User: The target is an ArsR family transcriptional regulator from Alteromonadales: MLKIQANDSNVMDIFKALADANRRKVIEALYEEDGLSIKQLTHGSTISRQAMTKHLNILIRSKIVTAEFSGKERVHKLNPKAVKVLFDWLAPFAQQWDVRLERLAQQLGEKE
The starting antibody Fv is: VH: QITLKESGPTLVKPTQTLTLTCTVSGFSLTDSWVHWIRQPPGKALEWLGVIDDEDEKTYNAAFMSRLTITKDNSKNQVVLTMNNMDPVDTATYYCARQEIQGNGFDYWGQGTLVTVSS VL: DIQMTQSPSSLSASVGDRVTITCKASQDIFGLLAWYQQKPGKAPKLLIYDESKRATGVPDRFSGSGYGTDFTFTISSLQPEDIATYFCQQGGSDTWTFGQGTKLEIK

Predicted starting complex, target first:
Amino acid sequence: MLKIQANDSNVMDIFKALADANRRKVIEALYEEDGLSIKQLTHGSTISRQAMTKHLNILIRSKIVTAEFSGKERVHKLNPKAVKVLFDWLAPFAQQWDVRLERLAQQLGEKE
Amino acid sequence: QITLKESGPTLVKPTQTLTLTCTVSGFSLTDSWVHWIRQPPGKALEWLGVIDDEDEKTYNAAFMSRLTITKDNSKNQVVLTMNNMDPVDTATYYCARQEIQGNGFDYWGQGTLVTVSS
Amino acid sequence: DIQMTQSPSSLSASVGDRVTITCKASQDIFGLLAWYQQKPGKAPKLLIYDESKRATGVPDRFSGSGYGTDFTFTISSLQPEDIATYFCQQGGSDTWTFGQGTKLEIK
């Protein structure tokens, strides 16, 4: 059965934004530490500040990242609503796998 | 108030080097990026390159072999240098601001027409 | 580099008409698109950034929209002062690319 989410364009924007390795590294950095500036995210990176700024703007437009000012600096945080949208889209597929694995375990008689 | 103004020679001979200075006011070059754009008479806008708030540069591939952008934050100046000028490089040259927090070029200089001829 | 194909190249319309100009990007630019107005002998003026956001002081009759690689600029009710050339510009890659422009004239 196809499960249709209420905002298919939002899900597509999230997937497109995640299709880049540098953008996934940004998400990982923000998961570990919220409130990072562009300078902090660029530090030690192999990409330029210009490229980092474009990646952050893509993530903000897709709603995966939010930005706010701390003094004069723009700082970035993960948006938990975007993570939930992605999880809700994936959950039915994963749930079917869990049911299949549980049924197999019952047939084999290996689990309590 | 935010301004940008291009200055430099308006007539250059073929093979010579063009040097243009963009003098900015009302904002800091440590908070913004400055782009150079040109427009041949009656033609479309053509992006040349950018220098960012930390002096990193990106150039249009078609010009990168002869184009240099530098800046001096204390003098509020961004300098374009273009080697080996040719009559096809005749154009109005603009500098424009991109704010770090924003997109698009929100403030432009008035432009300066550079004519390349013998 | 990302190519921006703008259409039409020229357009004539009457005061009060709805005017539509389109740009197509050669690849996804994630809505990082701007629209500029350029009057003869003047520098371009930013009207729309981030696909649909109006710059400060830009009248409500100017709007932008888009989906995927296709972007639209609209003047809802053309005014005499809107005579200009209009350009789109992408910022979704390592470079910045302009469309070739649309010359707008009033009948």
What is the site like?

Model: It is mostly helical and rich in basic residues: K16, K39, R49, K54, R61 and, on a strand, R74. Among them lie polar Q50, T53 and N57 and hydrophobic I38 and I58. Binder residues carry a VH or VL label, with sequential numbering along each chain. All structures and binding effects here are computed estimates, untested by experiment.

User: What does VH D53S+I100M do to the starting template?

Model: It is predicted to bind more weakly. The edits remove a CDR-H2 charge and make a CDR-H3 side chain more flexible. Neither the start nor this variant docks reliably, so contacts cannot explain the difference.

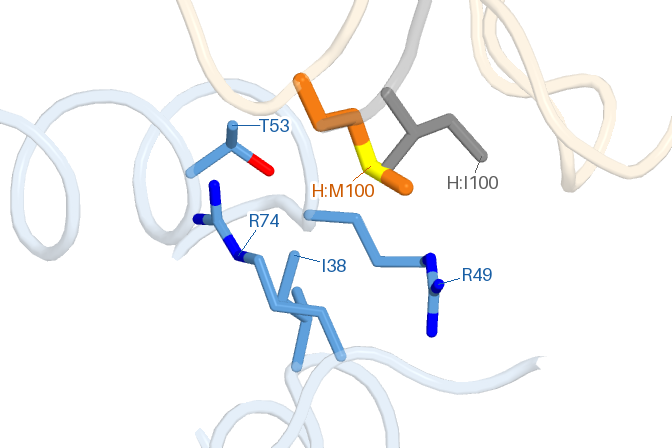
VH I100M, with the old side chain gray, the new one orange, and target I38, R49, T53 and R74 blue. The close-ups each come from a single predicted structure, whose polar contacts are dashed; the discussion ignores those that don't recur across predictions.

User: And VH W33E + VL D28E?

Model: This pair is inferior by the score. An acid replaces the CDR-H1 aromatic ring and a CDR-L1 acid lengthens, but the binding position stays uncertain.

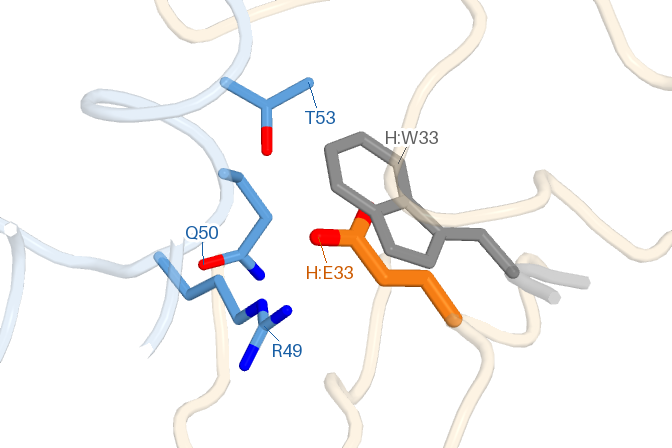
VH W33E beside target R49, Q50 and T53.

User: What about VH D53K + VL G31E?

Model: It is expected to reduce affinity. Reversing a CDR-H2 charge and adding an acid to CDR-L1 yields no dependable interface to interpret.

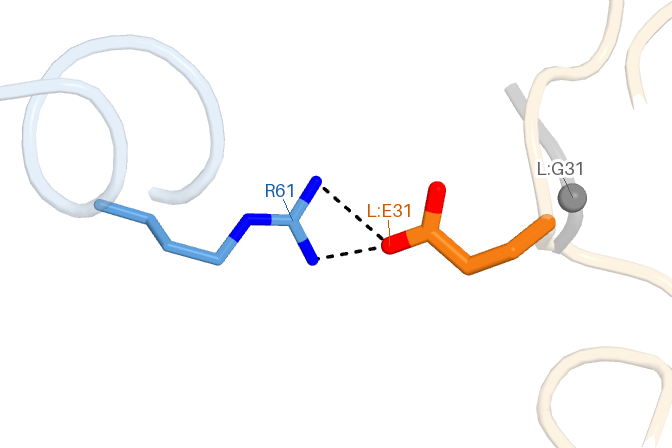
VL G31E near target R61, with the old binder laid onto the new pose.

User: How does VH W33F + VL D50Q fare?

Model: It is predicted to bind far more tightly and becomes the template. A defined pose appears, with VH F33 resting against target R49, Q50 and T53, while VL Q50 in CDR-L2 grazes target N57. The smaller ring may fit against the helix where tryptophan is too bulky, though removing the VL charge could also contribute.

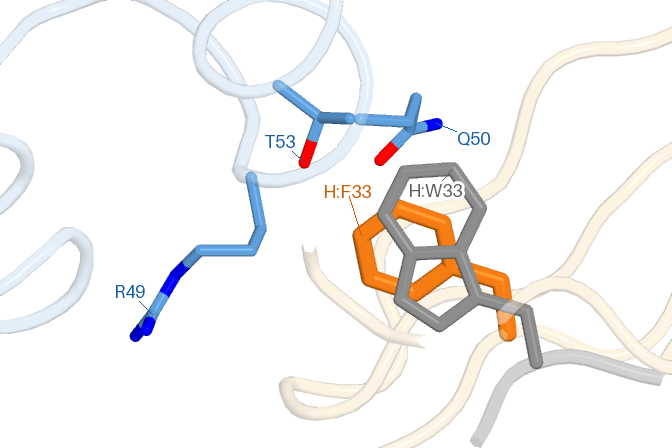
VH W33F with target R49, Q50 and T53.

User: What happens with VH Q101G + VL L32F?

Model: The edits are predicted to destabilize the complex greatly. In the template, VH Q101 in CDR-H3 lies against target I38 and hydrogen-bonds to H76, while VL L32 in CDR-L1 meets target N57. The variant has no reliable placement. Glycine removes a contacting side chain and phenylalanine adds bulk, so either could be responsible.

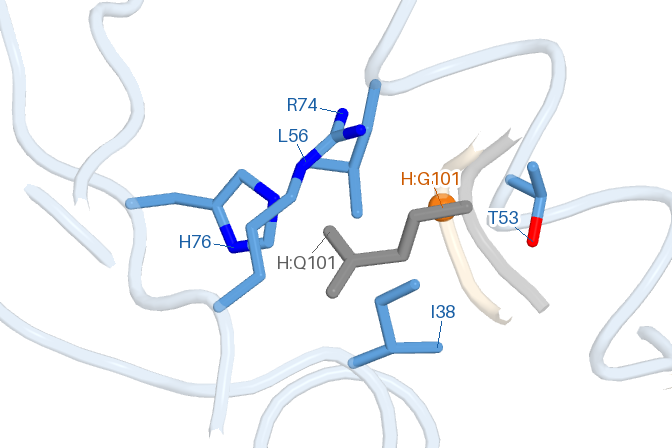
VH Q101G among target I38, T53, L56, R74 and H76.

User: And VL F30Q+E51F?

Model: Weaker binding is predicted. VL F30 in CDR-L1 contacts target K16 and I58 and makes a backbone hydrogen bond to R61; glutamine keeps only the I58 contact. In CDR-L2, VL F51 still touches target R61 but cannot make the glutamate's salt bridge. New packing on target K54 apparently fails to offset these and other losses.

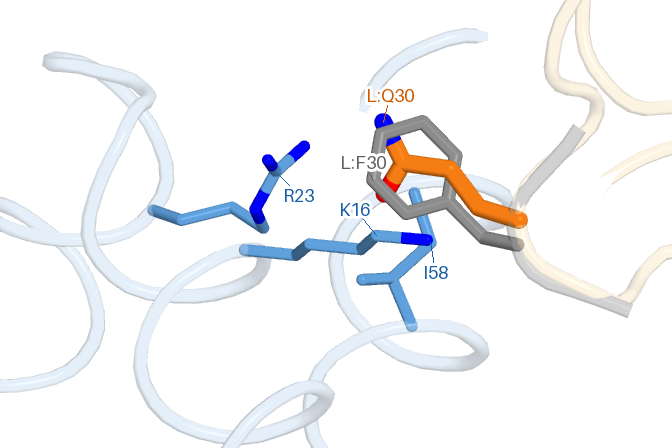
VL F30Q near target K16, R23 and I58.

User: What does VH Q101L + VL G31V give?

Model: It is inferior to the template by the score. VH L101 trades target I38 and H76 for packing on L56 and R74 and a backbone hydrogen bond to N57. VL V31 leans on target R61, which glycine only brushes. Elsewhere, contacts with target T53, S48 and K16 drop away, perhaps outweighing the gains.

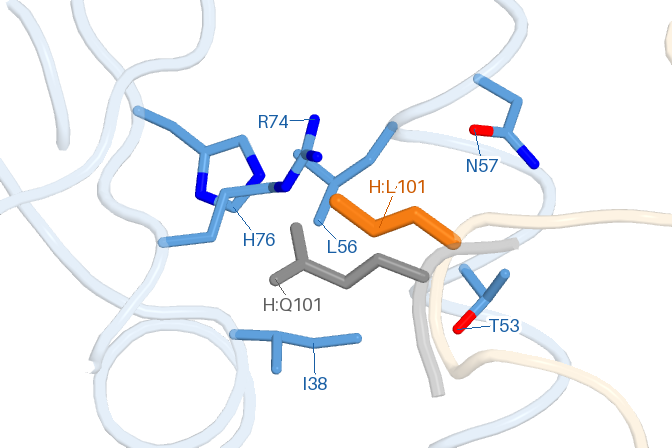
VH Q101L with target I38, L56, N57, R74 and H76.

User: How about VH K57N + VL G31D?

Model: This is expected to reduce affinity. VH position 57 in CDR-H2 has no lasting target contact with either side chain. VL D31 gains a salt bridge to target R61, but the same T53, S48 and K16 contacts disappear as in the previous variant. A side chain in place of VL G31 may shift the binder, even when its charge suits the target.

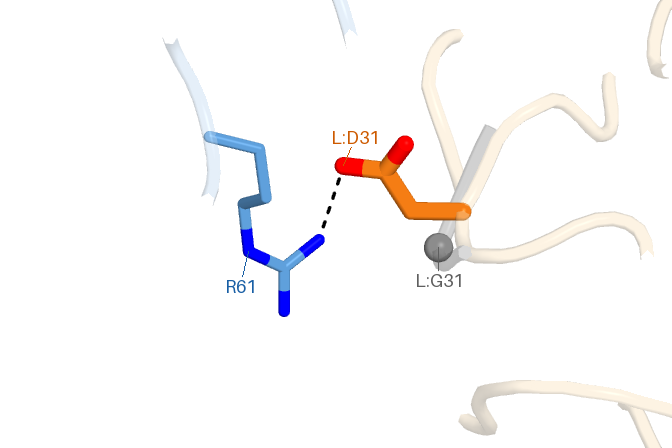
VL G31D beside target R61.

User: What is the outcome for VH F33H + VL D94N?

Model: The variant is predicted to bind much more weakly, and its docking becomes uncertain. Histidine puts a more polar ring where VH F33 covers target R49, Q50 and T53. Asparagine removes the CDR-L3 charge that pairs VL D94 with target K54. Both edits roughly preserve shape, which suggests that chemistry matters at one or both positions.

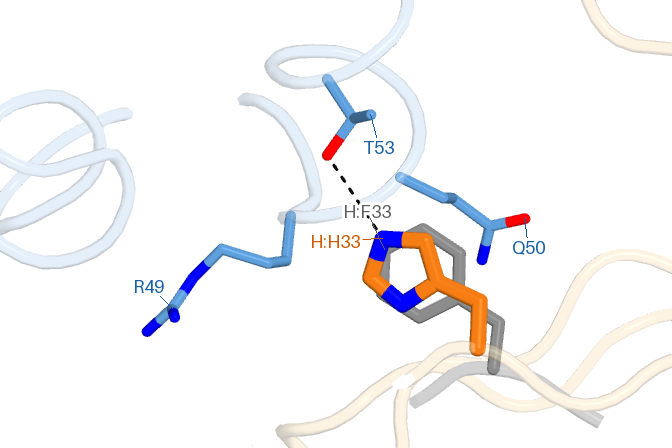
VH F33H near target R49, Q50 and T53.

User: And VH F33W+Q101L?

Model: It is far inferior by the score. No convincing pose remains to support the VH F33 packing or the VH Q101 contacts with target I38 and H76. Since VH L101 allows docking in an earlier variant, suspicion falls on the larger tryptophan, although this pair does not isolate it.

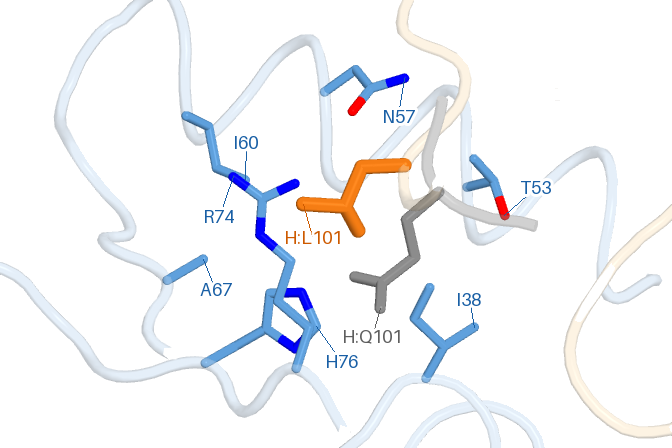
VH Q101L among target I38, T53, N57, R74 and H76.

User: What about VH D53Q + VL G31E?

Model: These edits are expected to reduce affinity sharply, and the pose is no longer clear. VH D53 lies against target R49 and forms a salt bridge that neutral glutamine cannot reproduce. VL E31 adds a long side chain where glycine skims target R61. Lost charge pairing and crowding are both plausible causes.

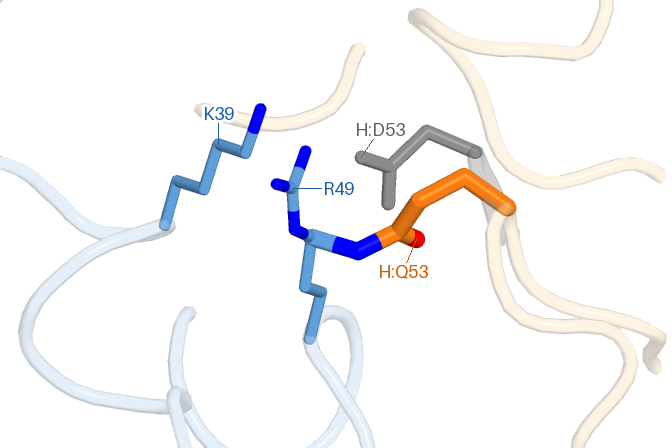
VH D53Q with target K39 and R49.

User: How does VL F30W+G91A compare?

Model: Predicted binding is about unchanged, so the template stays. VL W30 keeps the contacts with target K16, I58 and R61 and reaches D13, A17 and S62 as well. VL A91 in CDR-L3, like glycine, hardly meets target K54. VL L32 gains target R61, while VL D28 stops packing on target K16. A broader footprint brings no clear benefit here.

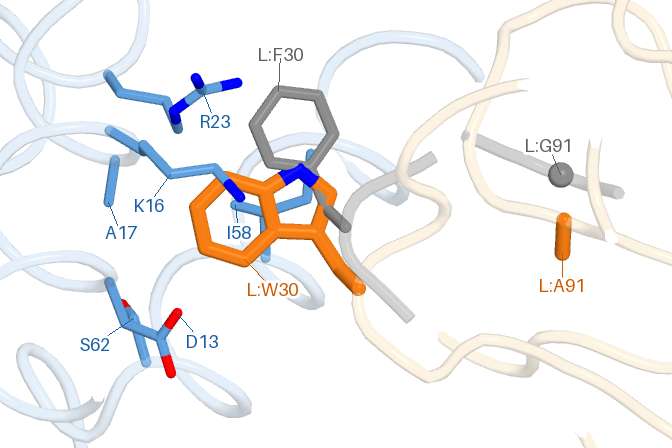
VL F30W+G91A with target D13, K16, A17, I58 and S62.

User: And VH Q101H + VL F30W?

Model: This combination is expected to enhance affinity, and both edits enter the template. VH H101 retains target I38, loses the H76 bond, and adds R74 packing and a backbone hydrogen bond to N57. VL W30 holds target I58 and R61 but here misses K16. The previous neutral result hints that histidine contributes, perhaps by laying its ring against arginine, but neither edit appears alone.

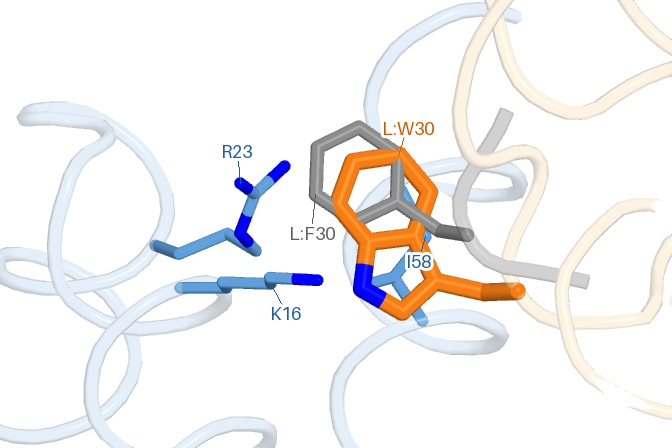
VL F30W beside target K16, R23 and I58.

User: What does VH H101L+G102I do?

Model: It is predicted to destabilize the complex severely, leaving no trustworthy pose. Leucine removes the ring that meets target I38 and R74. Isoleucine replaces a glycine lying just within reach of target T53 and N57, and its branching near the backbone may restrict CDR-H3.

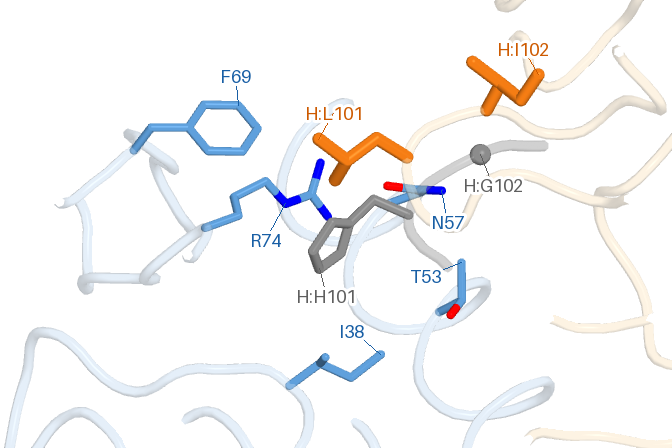
VH H101L+G102I laid onto the earlier design's pose, with target I38, T53, N57, F69 and R74.

User: What about VH G102L+G104A?

Model: The variant is predicted to bind more tightly and becomes the template. The edited residues' contacts do not explain why: VH L102 only grazes target T53 and N57, as glycine does, and VH position 104 still makes no consistent contact. Between them, VH N103 gains a hydrogen bond to target N57. Replacing two flexible glycines may steady a useful loop shape.

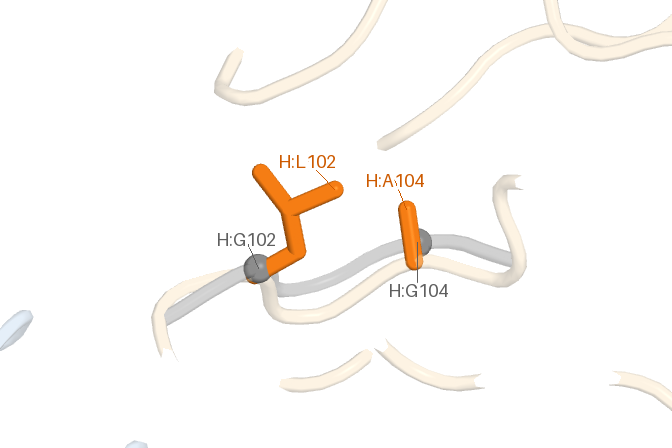
VH G102L+G104A, with no target residue close enough to be drawn.

User: How does VH Q98T+H101Q fare?

Model: Much weaker binding is predicted, with no settled pose. In the template, VH Q98 in CDR-H3 hydrogen-bonds to target Q50, and VH H101 engages target N57 and R74. Threonine may be too short to reach target Q50. Glutamine at VH 101 supports docking in an earlier template, though it could suit the altered loop less well.

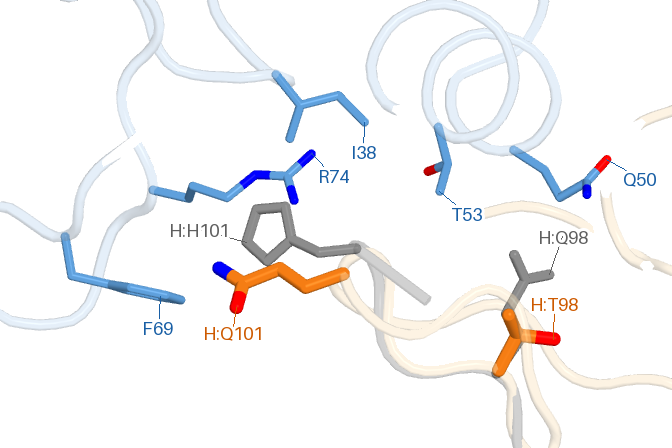
VH Q98T+H101Q laid onto the earlier design's pose, with target I38, Q50, T53, F69 and R74.

User: And VH L102Y + VL L32F?

Model: By the score, it is far inferior. VH Y102 adds only a glancing contact with target F69, while VL F32 extends from target N57 to I58 and R61. However, VH Q98 loses its bond to target Q50, VH I100 leaves target R49, and the VL D94 salt bridge to target K54 gives way to backbone hydrogen bonds from its neighbors. The larger rings may displace more valuable interactions.

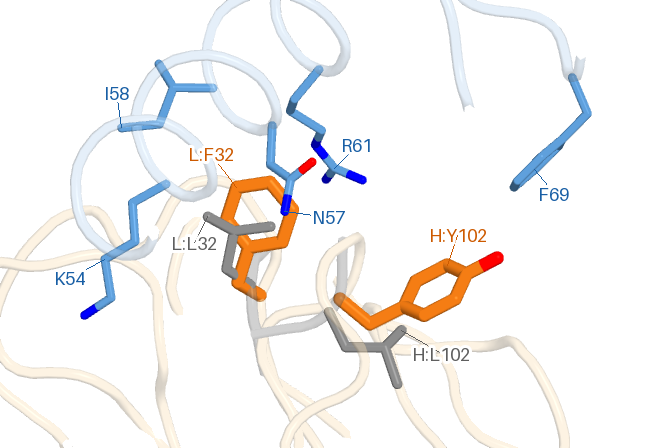
VH L102Y + VL L32F with target K54, N57, I58, R61 and F69.

User: What happens with VH Q98D + VL I29D?

Model: It is expected to reduce affinity greatly. VL D29 gains a salt bridge and a backbone hydrogen bond to target K54, where isoleucine has no regular contact. But VH D98 loses target Q50, and VH D52 and VH D53 lose a hydrogen bond and packing, respectively, at target R49. Aspartate, like threonine, may be too short at VH 98, and removing hydrophobic VL I29 could disturb CDR-L1.

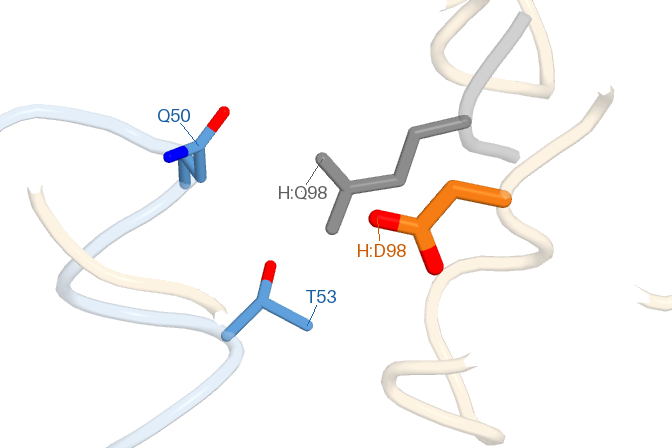
VH Q98D near target Q50 and T53.

User: Which design is best overall?

Model: The template carrying VH W33F+Q101H+G102L+G104A and VL F30W+D50Q. It is predicted to bind far more tightly than the start, with moderate confidence in the modeled interface.

Its sequence is: VH: QITLKESGPTLVKPTQTLTLTCTVSGFSLTDSFVHWIRQPPGKALEWLGVIDDEDEKTYNAAFMSRLTITKDNSKNQVVLTMNNMDPVDTATYYCARQEIHLNAFDYWGQGTLVTVSS VL: DIQMTQSPSSLSASVGDRVTITCKASQDIWGLLAWYQQKPGKAPKLLIYQESKRATGVPDRFSGSGYGTDFTFTISSLQPEDIATYFCQQGGSDTWTFGQGTKLEIK

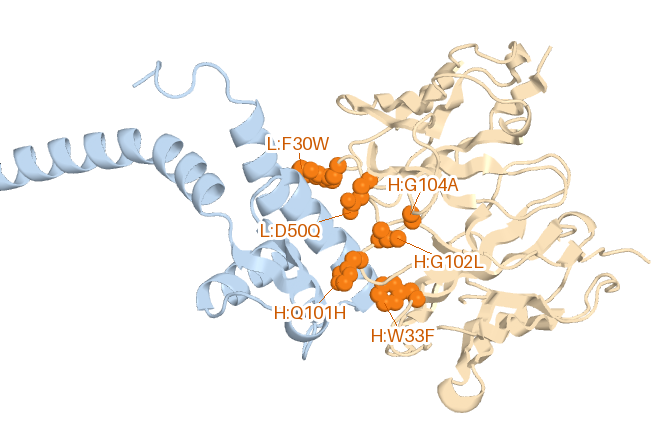
The whole final complex, with the target pale blue, the binder pale orange, and side chains that differ from the start as orange spheres.

User: What does this target want from a binder?

Model: The predictions favor acids placed opposite its basic residues: VH D31 at target K39, VH D53 and VH E54 at target R49, VL D28 at target K16, VL E51 at target R61, and VL D94 at target K54.

In the center, they favor phenylalanine at VH 33 against target R49 and Q50, glutamine at VH 98 to hydrogen-bond with target Q50, and hydrophobic VH I100 against target I38 and R49. VH H101 meets target R74, and its backbone joins VH N103 in bonding to target N57, in a loop carrying VH L102 and VH A104. An aromatic ring at VL 30 covers target I58, and leucine at VL 32 rests on target N57.

Because the edits come in pairs, what to avoid is an inference: tryptophan or polar residues at VH 33, shorter side chains at VH 98, loss of the paired acids, replacement of VL G31, and aromatic bulk at VL 32 or VH 102. The predictions favor preserving the central hydrogen bonds and surrounding salt bridges over adding contacts at their expense.